# Reading a minibinder interface on a Micrococcus I36 protein

The starting design is a 63-residue minibinder that meets its target, a peptidase inhibitor family I36 protein from Micrococcus, with a loop and a helix.

Target sequence: MSLSKRIFAGAVTLSLLGGGVAAAQAASPTLCPSNRVCLFDHQDYVGLLGYRQGGGGLVNISSGANDKMSSWSNKTGSHGAWYANQNGGGGCYTMHPNTNNRYVGILFNDQASSWRTDRSC

Starting design: VKYDFKNITIKQIKEILSSPELIEEFMKQMKESGQSGFESPNPEYQRDQVIQQLKNALKKKEQ

The predicted pose of the binder on its target:
Amino acid sequence: MSLSKRIFAGAVTLSLLGGGVAAAQAASPTLCPSNRVCLFDHQDYVGLLGYRQGGGGLVNISSGANDKMSSWSNKTGSHGAWYANQNGGGGCYTMHPNTNNRYVGILFNDQASSWRTDRSC
Amino acid sequence: VKYDFKNITIKQIKEILSSPELIEEFMKQMKESGQSGFESPNPEYQRDQVIQQLKNALKKKEQ
Repeated sequence: MSLSKRIFAGAVTLSLLGGGVAAAQAASPTLCPSNRVCLFDHQDYVGLLGYRQGGGGLVNISSGANDKMSSWSNKTGSHGAWYANQNGGGGCYTMHPNTNNRYVGILFNDQASSWRTDRSC
Repeated sequence: VKYDFKNITIKQIKEILSSPELIEEFMKQMKESGQSGFESPNPEYQRDQVIQQLKNALKKKEQ
């Protein structure tokens, strides 16, 4: 129980504490391999949909992963882009090098239908 | 002014895009409302991303 718990001399923090701890430990794209660009189904890098090396041209997202992306990670030194429609159609959104996006926003989530890892928009 | 991100209008988007100060205010409100999860070691990328989002939203609404 808690830390009410003062008797608990050495404590704590751990479990405990500090409000900032939980927020600071929020999501990390650990499931995205090094030197890859990764798309995730949910916020905070949850539900890996797939990943590609940098330098890849435009491809459509598979039907099982289409219109699901809510977060992404670009662990490459290359720009990439995702698109709202297949075949590079619709709005285009840059995935900057060495950049993560833990939530693309309510207006843009669940739209990604094609993407590339070889250039920005 | 406080933006309703689900219902932002074409007029509001054009107004924001026309003013550096309104872009900065929009960025601030996006972060405060949890509508921006963009994390980059290069802080200039955040502004580029927001401008791109606004232009894409405008294009979609004008379809």

The binder's loop, from Q35 to S40, runs along a target strand, pairing backbone to backbone with N100, R102 and Y103. Helix 3 lies across target residues G91 to P97 and reaches F108. Both chains have a Y45, so watch which is meant.

All structures and effects described here come from computational prediction of the interface, not from measurement. Each mutant is compared with the reference, meaning the best design up to that point.

## The loop and the adjoining face of helix 3

We begin with E39F. The binder's E39 forms a salt bridge with target R102, hydrogen-bonds to the target's Y45 and the backbone of N100, and rests against N100 and R102. The replacement is predicted to diminish binding sharply. The mutant cannot be placed reliably on the target, perhaps because a phenyl ring offers nothing to these polar partners.

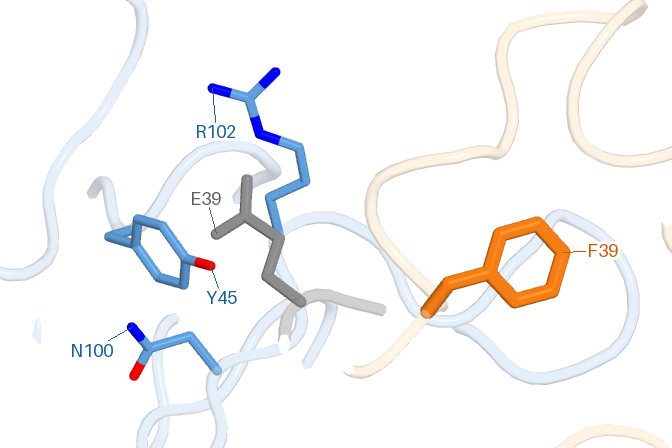
E39F laid onto the reference pose near target Y45, N100 and R102, with the old side chain gray, the new one orange and target residues blue. Throughout, dashed lines are the polar contacts of just the one model drawn; some don't hold up in repeat predictions, and the text doesn't count them.

E39P puts proline in place of the same glutamate. This is expected to hurt badly, and no dependable pose emerges. Proline lacks both the carboxylate and a backbone NH, so it may disrupt the strand pairing as well as the side-chain bonds.

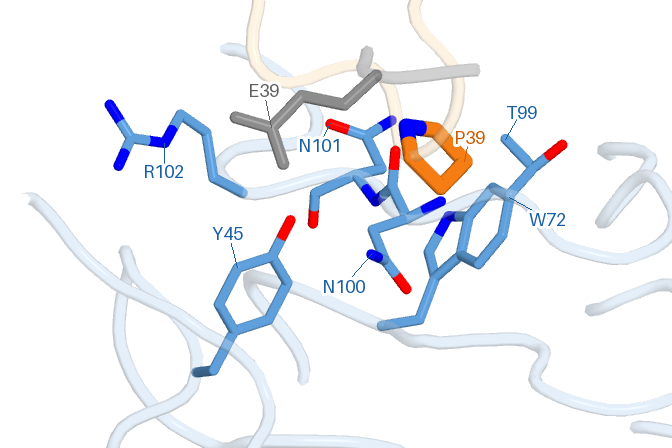
E39P superimposed on the reference pose, with target Y45, W72 and T99 to R102.

G34L adds a side chain just before the loop's main contacts, where the binder's glycine only grazes target Y103. Binding is predicted to be severely impaired, and the mutant's position is uncertain. So light a contact explains little; the loop may need glycine's small size or its unusual backbone angles.

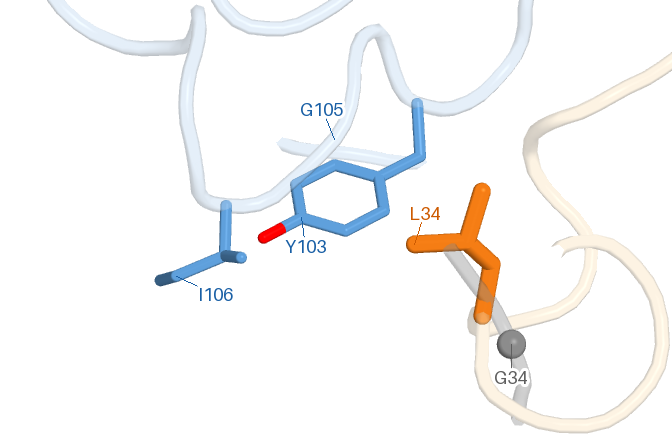
G34L overlaid on the reference pose beside target Y103, G105 and I106.

On helix 3, N56 lies against target G91 and Y93 and hydrogen-bonds to the backbone of C92. N56Y is predicted to be harmful. The model settles on no clear arrangement, and a plausible reason is that tyrosine is too long to take over a short amide's bond to the backbone.

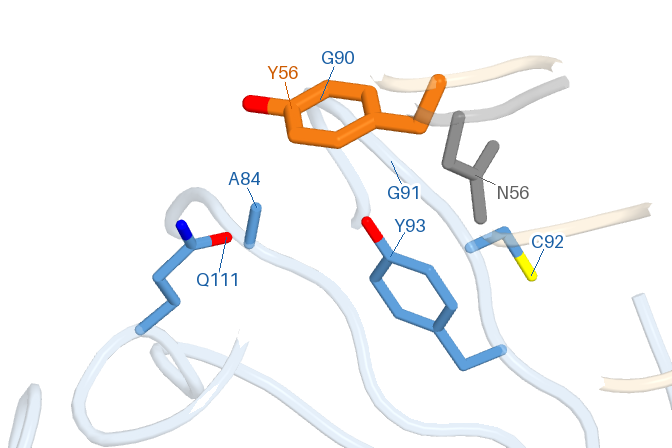
N56Y with target A84, G90 to Y93 and Q111.

E39L tests a branched aliphatic side chain at the glutamate that bonds to the target's Y45 and R102. The predicted result is greatly diminished binding, again without a trustworthy pose. Leucine is close to glutamate in size, which suggests that the missing polar group matters more than bulk.

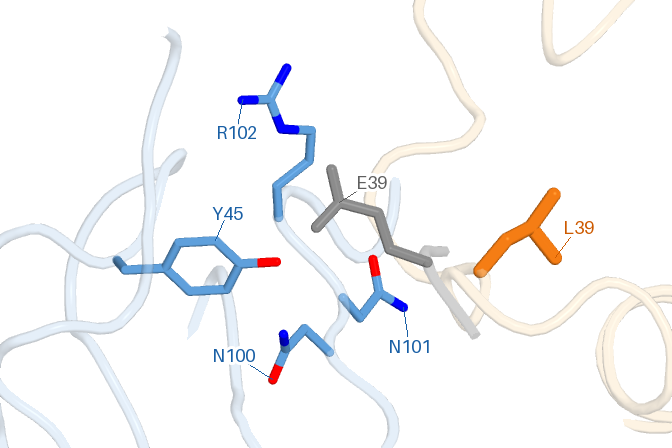
E39L laid onto the reference pose near target Y45 and N100 to R102.

The binder's F38 nestles among target W72, H96, T99 and N101, while its backbone hydrogen-bonds to N101. F38N is expected to hurt a great deal, and the mutant finds no convincing placement. A small polar amide is probably a poor cover for the tryptophan and its surroundings.

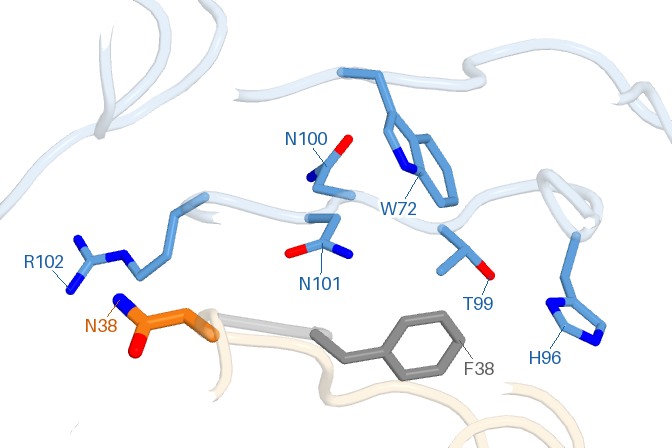
F38N superimposed on the reference pose, with target W72, H96 and T99 to R102.

Y45E changes the binder's own tyrosine, on helix 3, which leans on target H96 and P97. The replacement is predicted to be very harmful. With no reliable complex to inspect, we can only infer that a flexible, charged side chain substitutes poorly for a ring lying against other rings.

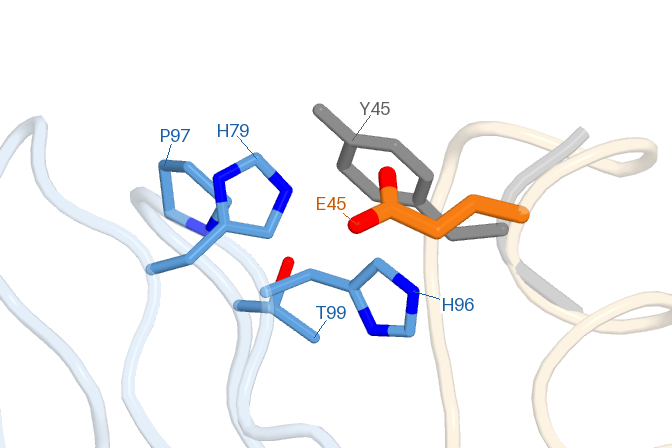
Binder Y45E overlaid on the reference pose near target H79, H96, P97 and T99.

## The loop from I106 to W72

F38L puts leucine where the binder's phenylalanine touches target W72, H96, T99 and N101. This is predicted to boost binding substantially, and the mutant becomes the reference. L38 keeps the packing against W72, T99 and N101 but gives up H96, and its backbone bond to N101 is not evident in this model. Meanwhile, binder Q49 gains a hydrogen bond to N101. Taken with F38N, this suggests that the site wants a hydrophobic group, and that a compact one lets helix 3 settle better.

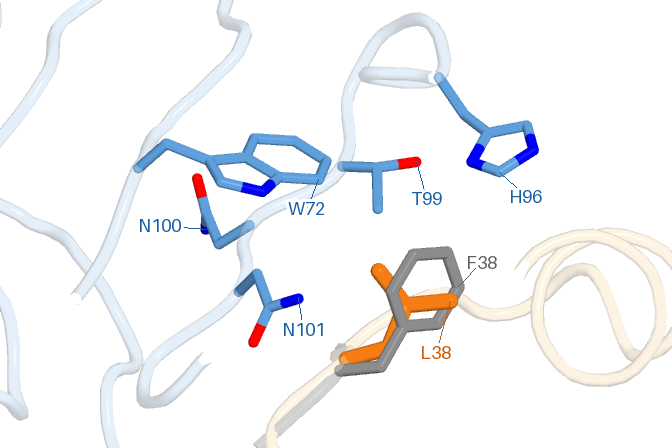
F38L with target W72, H96 and T99 to N101.

With L38 in place, Q35D shortens and charges a binder glutamine that rests on target I106 and hydrogen-bonds to its backbone. The change is predicted to impair binding strongly. D35 keeps both interactions, but the binder's Y45 loses contact with target P97, and its Q52 no longer packs against T94. The shorter side chain may shift the whole binder, or its charge may sit poorly beside isoleucine.

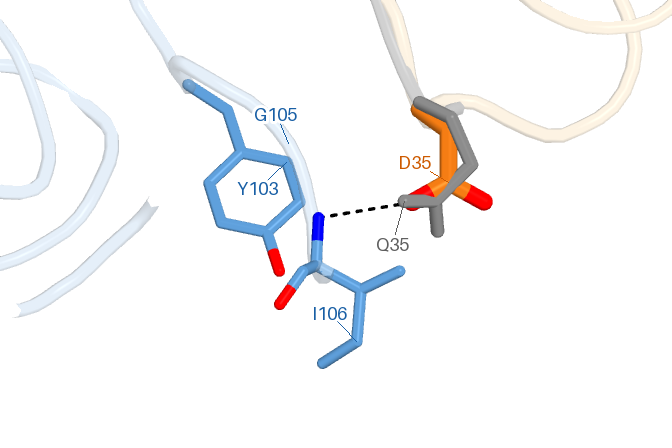
Q35D beside target Y103, G105 and I106.

E39L is now made in the L38 background, where the glutamate still faces the target's Y45, N100 and R102. It is expected to hurt heavily here too, and the pose is unresolved. The change next door apparently does not relieve the need for a polar side chain.

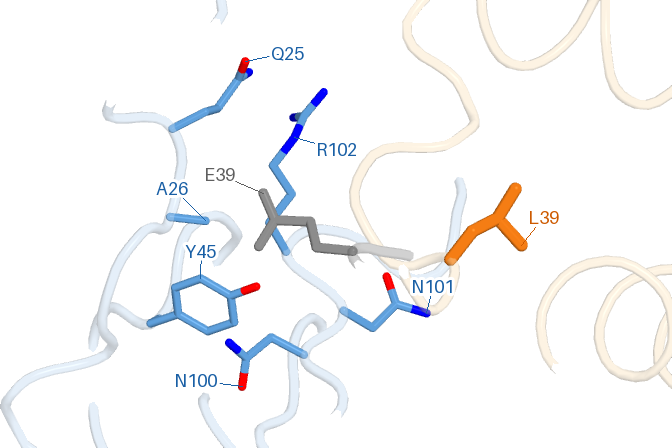
E39L laid onto the reference pose, with target Q25, A26, Y45 and N100 to R102.

## The H96 and I106 sites

D48E lengthens a helix 3 side chain that both touches and hydrogen-bonds to target H96. The mutant is predicted to improve binding, so the reference now carries F38L and D48E. E48 keeps the hydrogen bond but not the packing. The E39 salt bridge to target R102 also drops out, as does the packing of binder Y45 on P97 and binder Q52 on T94. These losses do not explain a gain. Glutamate may reach the histidine more comfortably, and it generally suits a helix better than aspartate does.

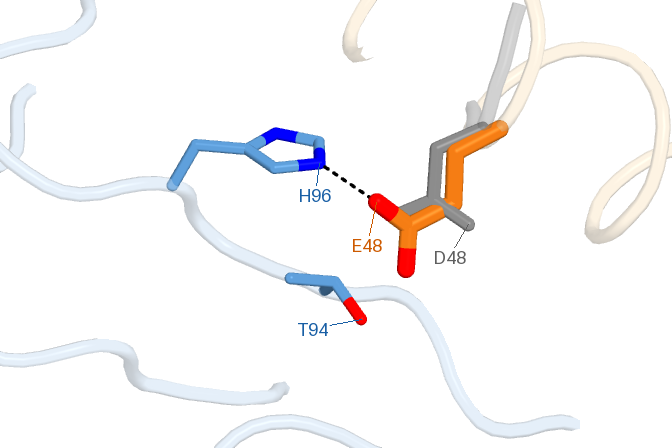
D48E with target T94 and H96.

Q35D is tried on this new reference, again replacing the glutamine that engages target I106. Once more the replacement is predicted to be very harmful. Yet D35 retains its hold on I106 and adds G105, while the binder's Y45 regains P97. Lost contacts therefore cannot account for both Q35D results; a negative charge beside a nonpolar side chain and its backbone is the more consistent explanation.

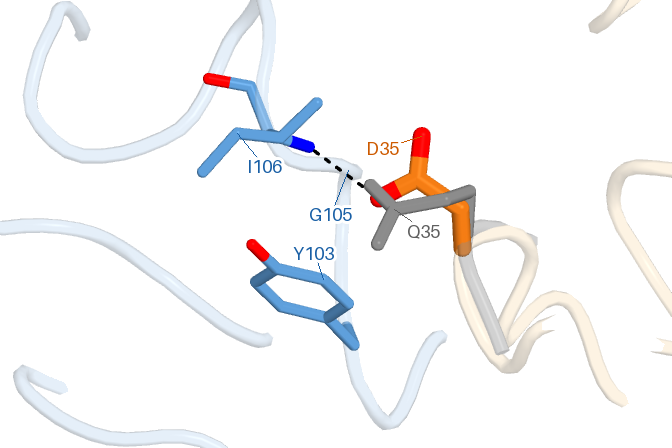
Q35D in the E48 background, near target Y103, G105 and I106.

## The rim of the interface and the T94 strand

K28R exchanges one positive side chain for another on helix 2, where the binder's lysine has no lasting contact with the target. It is predicted to diminish binding. Arginine makes no stable contact either, so the interface offers no explanation, and an effect within the binder is only a guess.

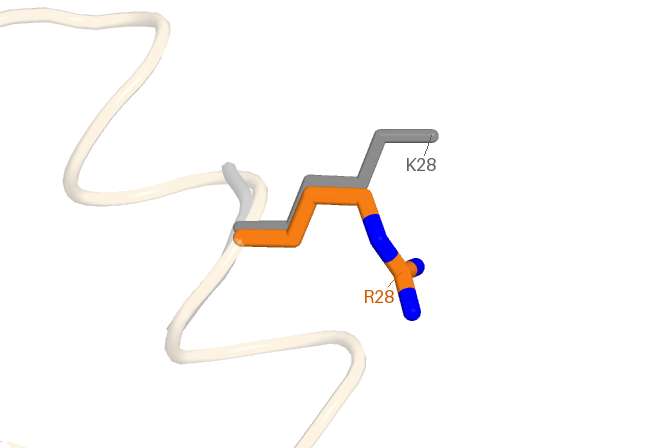
K28R, with no target residue close enough to be drawn.

The binder's A57 touches target F108 in the starting design but has no persistent partner in the current reference. A57L is predicted to be harmless, with no real gain, and is not kept. Leucine just brushes target L107, and binder E48 picks up packing against H96. The added hydrophobic surface probably buries too little to matter.

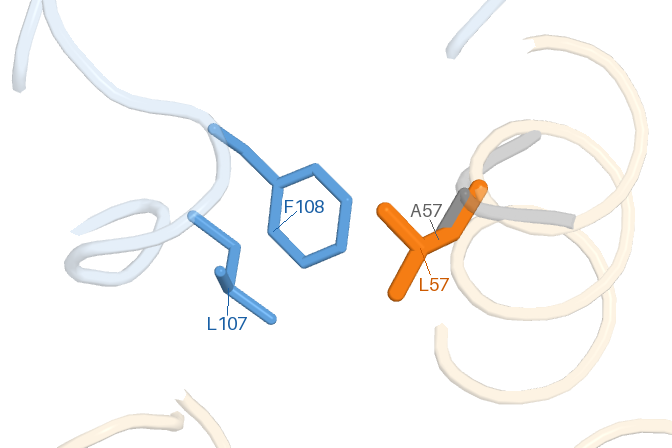
A57L near target L107 and F108.

S36F puts a large ring in the loop, where the binder's serine makes only a glancing contact with target Y103. Predicted binding is essentially unchanged, and serine stays. F36 hardly meets Y103 either. Binder Q49 moves its hydrogen bond from target N101 to the backbone of T94, and the L38 backbone bond to N101, present in the reference, is lost. The side chain at 36 seems to point largely away from the target.

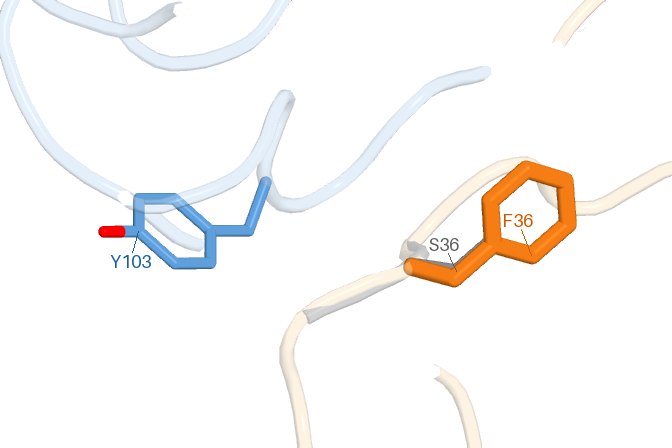
S36F beside target Y103.

The binder's Q52 hydrogen-bonds to both the side chain and the backbone of target T94. Q52M is expected to hurt considerably. Methionine lies along C92, Y93 and T94 but makes neither bond, and binder Q49 loses its bond to N101. Broader nonpolar contact apparently cannot compensate for leaving the strand's polar groups without a partner.

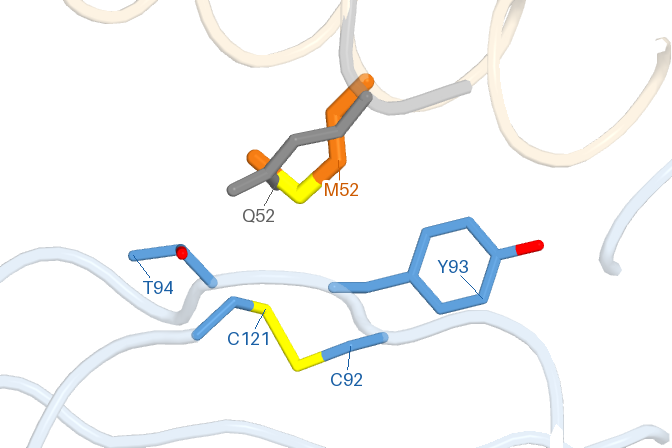
Q52M with target C92, Y93, T94 and C121.

K55R alters a helix 3 lysine that has no consistent target contact. The replacement is predicted to be neutral and is not carried forward. R55 also stays clear of the target. The salt bridge between binder E39 and target R102 returns without evident benefit, suggesting that this bridge alone counts for little.

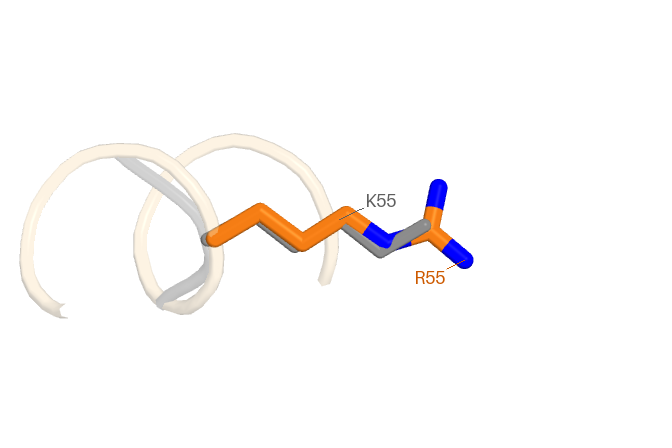
K55R, with no target residue near enough to be shown.

## The whole interface

The best design overall carries F38L and D48E. Its interface is modelled with confidence, and it is predicted to bind far better than the starting design.

Final design: VKYDFKNITIKQIKEILSSPELIEEFMKQMKESGQSGLESPNPEYQREQVIQQLKNALKKKEQ

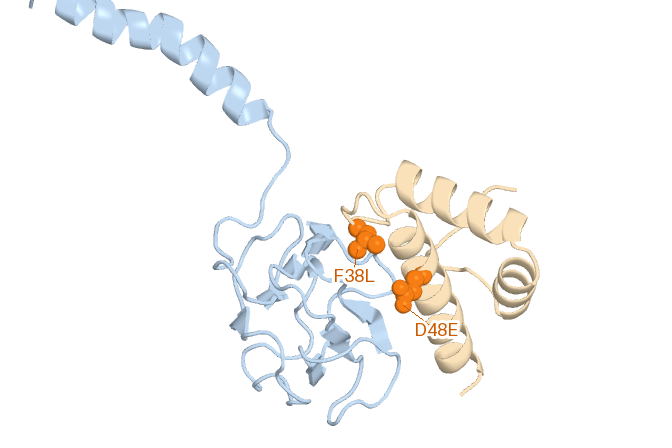
The final complex, with the target pale blue, the binder pale orange and the side chains that differ from the start as orange spheres.

The predictions favor a binder loop that pairs with the target strand from N100 to Y103, through the backbone of G37 and E39. Within that loop they prefer glycine at 34, a neutral glutamine at 35 against target I106, and a compact hydrophobic leucine at 38 against W72. Position 39 does best with glutamate, probably more for its hydrogen bond to the target's Y45 than for the intermittent salt bridge.

On helix 3, the predictions favor tyrosine at 45 and glutamate at 48, both meeting target H96, and amides at 52 and 56 that bond to T94 and C92. Binder Q49 and Q53 add bonds to N101 and V104, and K6 touches I106, though none of these is varied.

The changes to avoid, according to the models, are nonpolar side chains at 39 or 52, asparagine at 38, acids at 35 or 45, bulk at 34 or 56, and, for unclear reasons, arginine at 28. Larger side chains at 36, 55 and 57 are tolerated but bring no predicted gain.